# Side-chain swaps in a minibinder directed at a dUTP diphosphatase

The target was a dUTP diphosphatase from Eubacteriales.

Target sequence: MIYFEKVSRVDEVKLPERATQGSAGYDFFAPEDVILPAKQLTRVKTGVKCLLRPYMFLMLSNRSSNPSKKGLFLANGIGVVDADYYDNPDNEGEIAFEFYNMRDEDVIIKKDEKIGQGIISTFNKVRDDKVTAIRDGGFGSTDNK

Starting minibinder: MLSEELKKVLRDSKDVMRPAAKALENGEEGSSPVGRNLVKQLKKALEYFDEEDKKEILEIIKS

Folding the sequences together gives this model.
Amino acid sequence: MIYFEKVSRVDEVKLPERATQGSAGYDFFAPEDVILPAKQLTRVKTGVKCLLRPYMFLMLSNRSSNPSKKGLFLANGIGVVDADYYDNPDNEGEIAFEFYNMRDEDVIIKKDEKIGQGIISTFNKVRDDKVTAIRDGGFGSTDNK
Amino acid sequence: MLSEELKKVLRDSKDVMRPAAKALENGEEGSSPVGRNLVKQLKKALEYFDEEDKKEILEIIKS
């Protein structure tokens, strides 16, 4: 089962949704107004976490209009949200977009305005994949600490 | 002139953005939805800079 869910940090947030039946991306909406200062990198929190199956990840991409209309460049070009990011003890798995503001003036993303999009994707493992570590994520795991 | 913060962002992004930079130079669009988004993002980002800075941005990404 896969779904989007509000994180406890916010009171309410519009959950991500696709614009059309043929769209690959889920649009994320701002849970609050965010000011992105001129010529700086800003981490924009979404108020949302995503439950994924182990063979899935969420690829974050910029809105096509963000560079031209707001001057926002998505850091690293894309984001990757692993399935085991969900409910991690540091931030509950809250998804965030990191933007560099290319302009000489502050830019705002207003509450309920689109931030960016996420594409649910799958991955495969190589023949000799030997990874056995499990990210407990520290999600309430106090058995050894 | 490019700030040190922006140069760092570009250097950290270059492995993802290098194919987009090459496609843009060839007048091509990306071949996948993600690739097309990256080419479009880079093309628009460059419009914020003068020719000297555009050259530096592309040099950093392709380096």

All structures and binding outcomes described here were computational estimates, and none was measured.

1. Once serine 13 was changed to alanine, in the binder's first helix, the design was predicted to bind neither more tightly nor more weakly. The starting design had no reliable modelled position on the target, whereas in the variant Ala13 rested against target Asn76. Removing the hydroxyl brought no evident advantage despite this contact, and the starting design remained the parent.

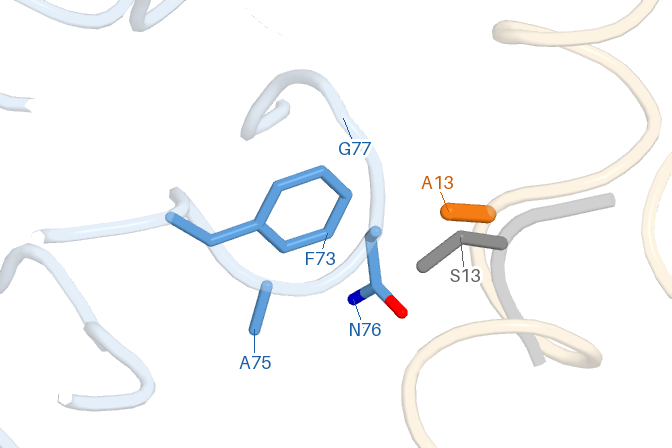
The swap of serine 13 to alanine near target Phe73, Ala75, Asn76 and Gly77, with the old side chain in gray, the new one in orange and target residues in blue. In every panel, a dashed line is a polar contact in that particular model; some don't hold up in repeat predictions, and the text doesn't count them.

2. For asparagine 37 to threonine, in the second helix, predicted binding held about steady. The swap replaced an amide with a shorter, branched side chain that was still polar. Neither form could be placed on the target with confidence, so there were no contacts to compare, and the parent was kept.

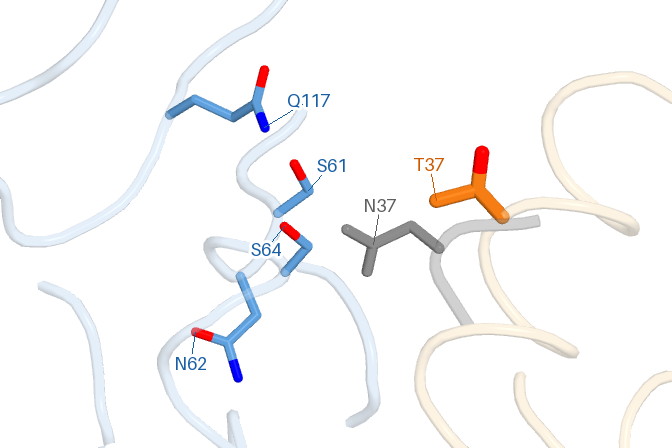
The swap of asparagine 37 to threonine, shown with target Ser61, Asn62, Ser64 and Gln117.

3. Next to the parent, the variant combining valine 34 to tyrosine with alanine 45 to glycine was predicted to bind worse. Both swaps lay in the second helix, and the complex remained poorly defined. Tyrosine needs much more room than valine, and glycine tends to destabilize a helix, so either could have contributed. Neither was retained.

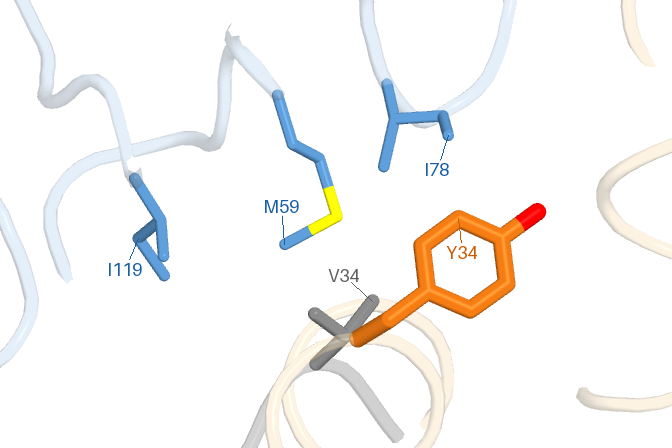
The swap of valine 34 to tyrosine, shown with target Met59, Ile78 and Ile119.

4. When serine 3 to glycine was paired with valine 9 to alanine, the computed result was rough parity with the parent. The swaps trimmed one side chain in the binder's opening loop and another in its first helix. With no dependable binding arrangement before or after, the tie said little about what either position needed, and both swaps were dropped.

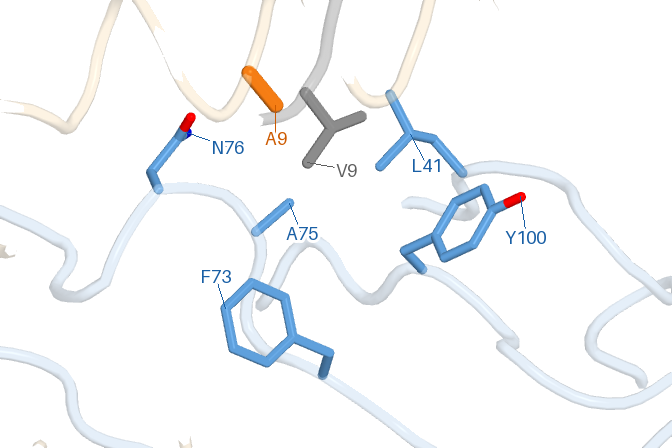
The swap of valine 9 to alanine, shown with target Leu41, Phe73, Ala75, Asn76 and Tyr100.

5. Relative to the parent, leucine 6 to proline seemed in the predictions to disfavor complex formation. No trustworthy contacts were available for either residue. Proline lacks the backbone hydrogen used in helical hydrogen bonding and offers less hydrophobic surface than leucine, so it may have both disturbed the first helix and reduced its capacity to pack. Leucine stayed in place.

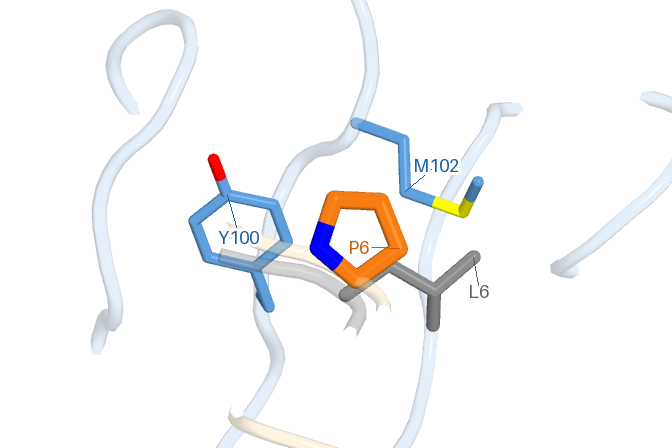
The swap of leucine 6 to proline near target Tyr100 and Met102, with the old binder superimposed on the new pose.

6. After valine 9 was changed to isoleucine, the modelled interface was plausibly about as stable as before. The swap added one carbon to a branched hydrophobic side chain in the first helix, but the binder's placement stayed uncertain. As with the earlier variant containing Ala9, a modest change of size made no clear difference, and the parent was unchanged.

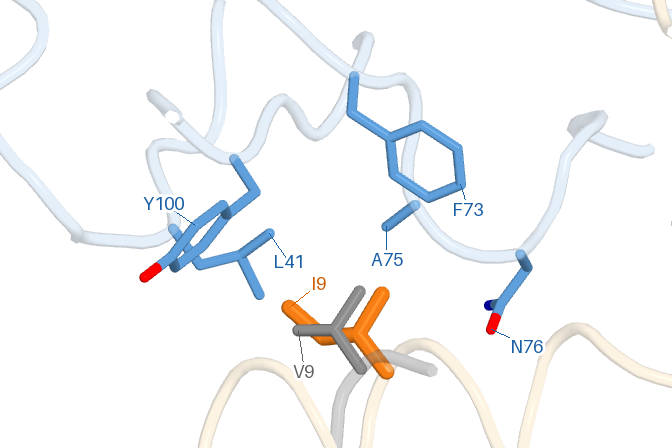
The swap of valine 9 to isoleucine, shown with target Leu41, Phe73, Ala75, Asn76 and Tyr100.

7. With glutamine 41 to glutamate and tyrosine 48 to aspartate introduced together, the design became a weaker predicted binder. The pair added two negative charges to the second helix and removed an aromatic ring. No well-defined complex emerged to explain the loss, and this variant alone could not show which swap was responsible. It was set aside.

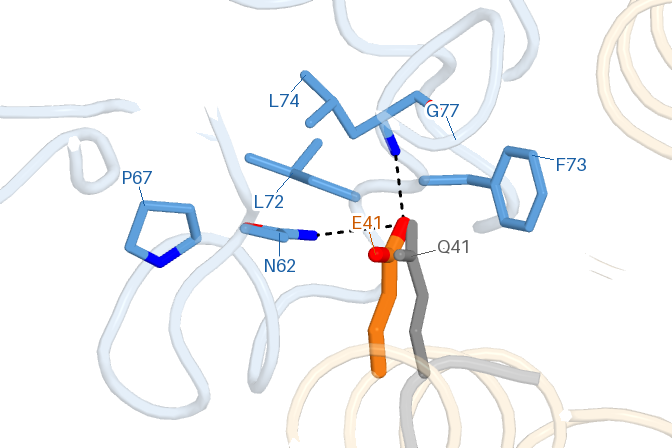
The swap of glutamine 41 to glutamate, shown with target Asn62, Pro67, Phe73 and Leu74.

8. For leucine 38 to lysine, predicted binding was lower. The binder again had no settled position on the target. Placing a charge where the second helix had carried a hydrophobic side chain could have harmed either the binder's own packing or a surface needed for association, and Leu38 was kept.

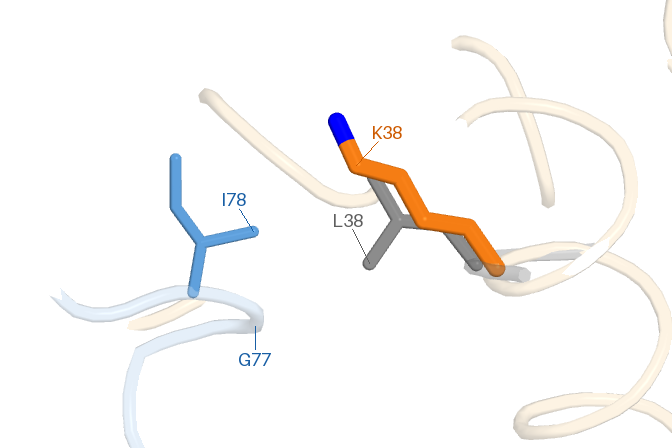
The swap of leucine 38 to lysine, shown with target Gly77 and Ile78.

9. Compared with the parent, the variant carrying only tyrosine 48 to aspartate was predicted to bind better. The binder now took up a defined position, with Asp48, at the end of the second helix, forming a salt bridge to target Arg103. The charge pairing may have helped, as may the removal of a bulky ring. Because the same swap had been part of the loss in variant 7, Glu41 was the likely liability there. The Asp48 variant became the parent.

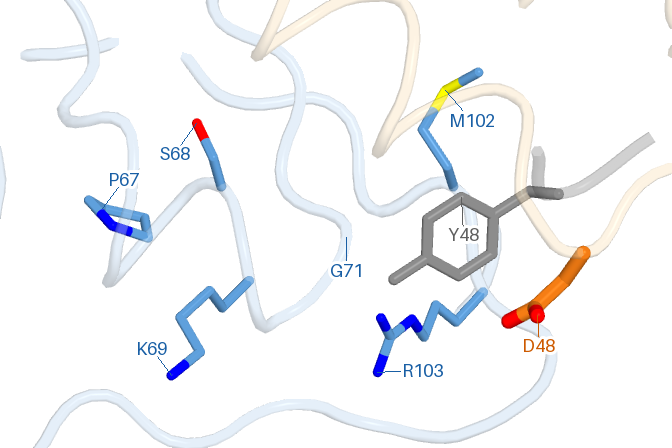
The swap of tyrosine 48 to aspartate, shown with target Pro67, Ser68, Met102 and Arg103.

10. The combination of leucine 6 to phenylalanine and glutamine 41 to threonine gave a computed gain over the parent. Leu6 had packed against target Tyr100 and Met102, and the larger Phe6 kept both while also reaching Phe73. Gln41 had touched target Asn62 and Phe73, with hydrogen bonds to Asn62 and the backbone of Leu74, whereas Thr41 lay against Ser64 and Pro67. Elsewhere, binder Ser3 gained a hydrogen bond to target Tyr100, and binder Leu10 met target Phe73 as binder Met17 left it. Binder Lys44 exchanged its contact with target Lys69 for a hydrogen bond to the backbone of Ser64. These scattered changes suggested that the binder had reseated itself, though the credit could not be divided between the swaps. Both were carried forward.

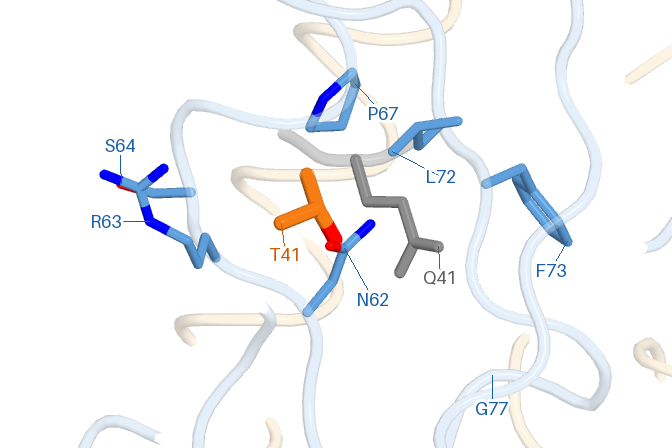
The swap of glutamine 41 to threonine, shown with target Asn62, Ser64, Pro67 and Phe73.

11. Changing threonine 41 back to glutamine was predicted to disfavor complex formation strongly relative to the new parent. The packing of Thr41 against target Ser64 and Pro67 gave way to a complex that could no longer be modelled reliably. Since Phe6 was still present, the comparison isolated the value of threonine in this background. Taken with the Glu41 variant, it suggested that a compact side chain fitted here more readily than a long polar one. Thr41 was retained.

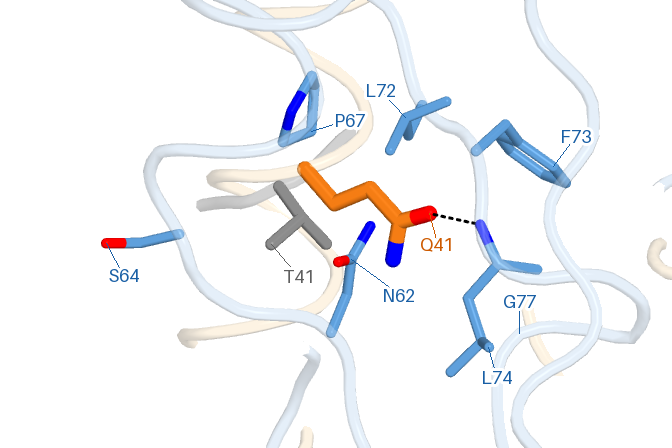
The swap of threonine 41 to glutamine, shown with target Asn62, Ser64, Pro67 and Phe73.

12. Following the swap of aspartate 48 to glutamine, the predicted interface was plausibly much more stable. The salt bridge to target Arg103 disappeared, and Gln48 packed against target Pro67 instead. Glutamine is neutral, suits a helix better than aspartate, and has more reach without the bulk of the original tyrosine. Those properties may have outweighed the charge pair, since exposed salt bridges often contribute little once the cost of shedding water is paid. This variant became the parent.

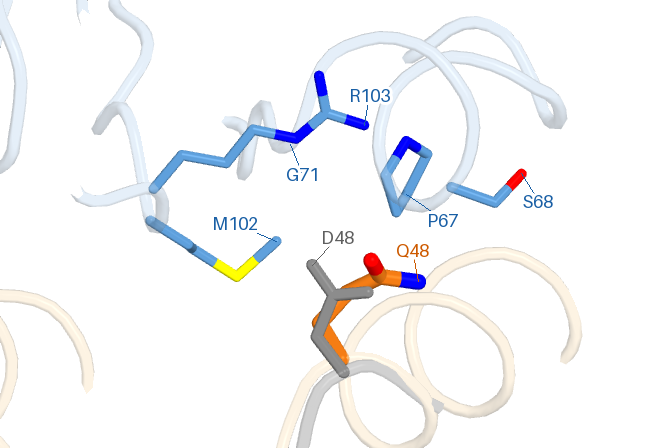
The swap of aspartate 48 to glutamine, shown with target Pro67, Ser68, Met102 and Arg103.

13. Once lysine 40 to arginine and glutamine 48 to aspartate were introduced, the design became a far weaker binder in the predictions. Arg40, in the second helix, lay against target Ser64 just as Lys40 had. Asp48 restored the salt bridge with target Arg103 at the expense of the Pro67 contact. The preceding comparison suggested that aspartate could account for much of the loss, leaving the effect of arginine unresolved. Neither swap was kept.

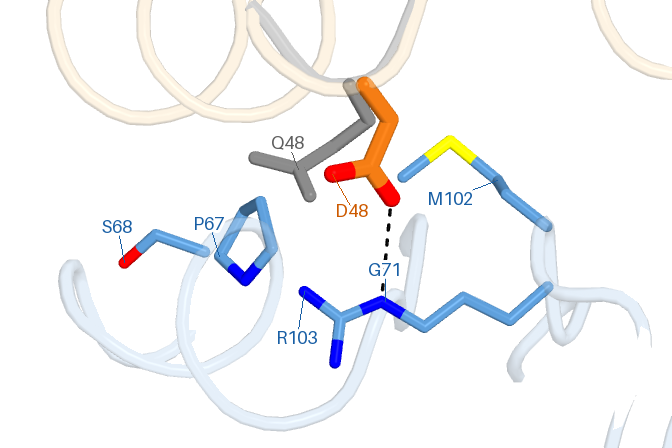
The swap of glutamine 48 to aspartate, shown with target Pro67, Ser68, Met102 and Arg103.

14. For glutamate 5 to leucine together with lysine 40 to phenylalanine, predicted binding was higher. In the first helix, Glu5 had touched target Tyr100 and formed a hydrogen bond to the backbone of target Leu41. Leu5 gave up that bond and packed against target Gln40 and Tyr100. Phe40 kept the contact with target Ser64, while binder Lys44 lost its hydrogen bond to that residue's backbone. A gain despite the lost bonds suggested that nonpolar packing suited these sites better than charged side chains, although neither swap was tested alone. Both entered the parent.

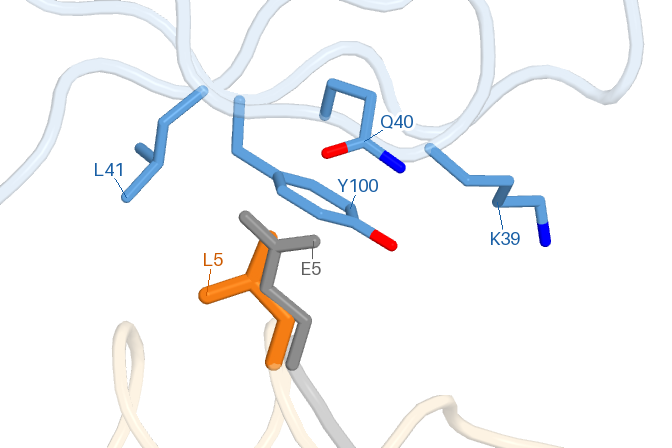
The swap of glutamate 5 to leucine, shown with target Lys39, Gln40, Leu41 and Tyr100.

15. Next to the parent, the variant with valine 16 to glutamate and lysine 44 to tryptophan was predicted to bind far worse. Val16, in the first helix, had packed against target Gly77 and Ile78, and Lys44, in the second, against target Pro67. After the swaps the binder had no credible placement. A charge beside a nonpolar patch, or a rigid double ring in place of a flexible chain, could each have disrupted the fit. The parent was retained.

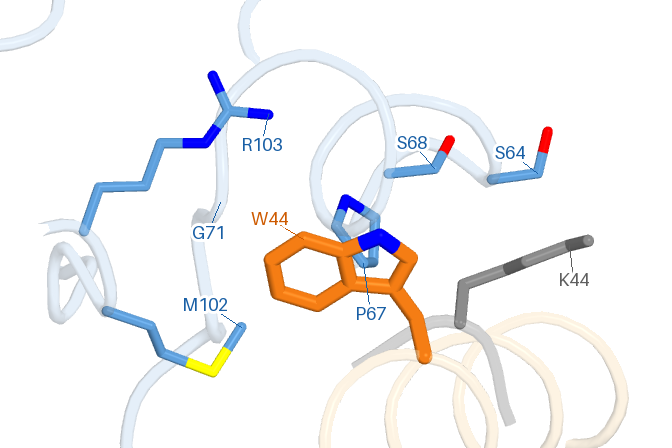
The swap of lysine 44 to tryptophan, shown with target Ser64, Pro67, Ser68 and Met102.

16. When phenylalanine 6 to leucine was combined with phenylalanine 49 to valine, the computed result was a large loss relative to the parent. Phe6 had spanned target Phe73, Tyr100 and Met102, but Leu6 reached only Tyr100. Phe49, in the loop after the second helix, had packed against target Met102, which Val49 merely grazed. Binder Val9 also lost contact with target Tyr100. The smaller side chains probably left this hydrophobic patch underfilled, though their separate effects were unknown, and both phenylalanines were kept.

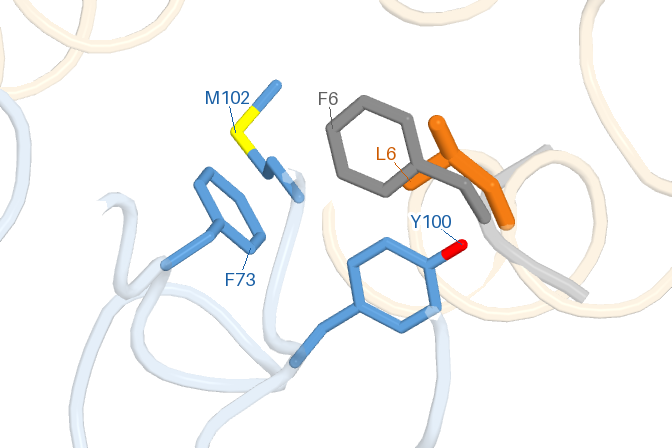
The swap of phenylalanine 6 to leucine, shown with target Phe73, Tyr100 and Met102.

The best design overall was variant 14, which had a confidently modelled interface and was predicted to bind far better than the starting design. It carried glutamate 5 to leucine, leucine 6 to phenylalanine, lysine 40 to phenylalanine, glutamine 41 to threonine and tyrosine 48 to glutamine.

Final sequence: MLSELFKKVLRDSKDVMRPAAKALENGEEGSSPVGRNLVFTLKKALEQFDEEDKKEILEIIKS

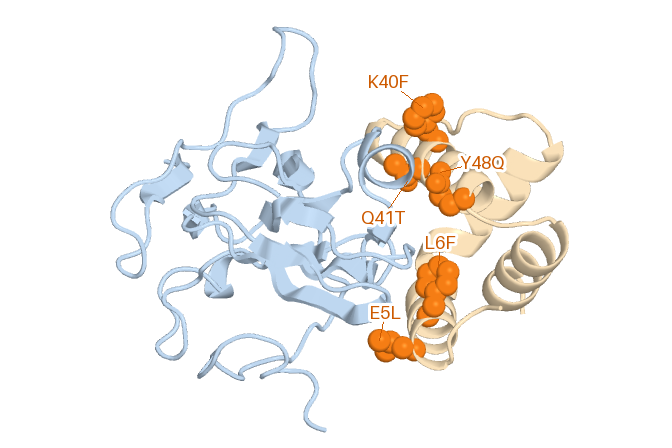
The whole final complex, with the target in pale blue, the binder in pale orange and the side chains that differ from the start as orange spheres.

The predictions favored a binder that covered the target's Phe73, Tyr100 and Met102 with hydrophobic side chains. In the final model, binder Phe6 touched all three, supported by Leu5, Val9 and Leu10 in the first helix and by Ala45 and Phe49 at Met102. Binder Val16, Met17 and Leu38 covered a second nonpolar patch at target Gly77 and Ile78, while binder Pro33 and Val34 met target Ala24 and Met59, respectively. Small polar residues supplied the hydrogen bonds, from binder Ser3 to target Tyr100 and from binder Ser13 and Asn37 to the backbones of target Asn76 and Asn62.

Along target Ser64 and Pro67, the predictions favored a compact threonine at binder position 41, flanked by Phe40 and Lys44. They also preferred neutral glutamine at position 48 to an aspartate paired with target Arg103, although Gln48 made no clear contact in the final model, so its benefit was not fully explained by packing. Single swaps argued against proline at binder position 6, lysine at 38 and a return to glutamine at 41. Paired swaps gave less specific warnings against glutamate at 16 or 41, bulky rings at 34 or 44, glycine at 45, and smaller side chains in place of Phe6 and Phe49.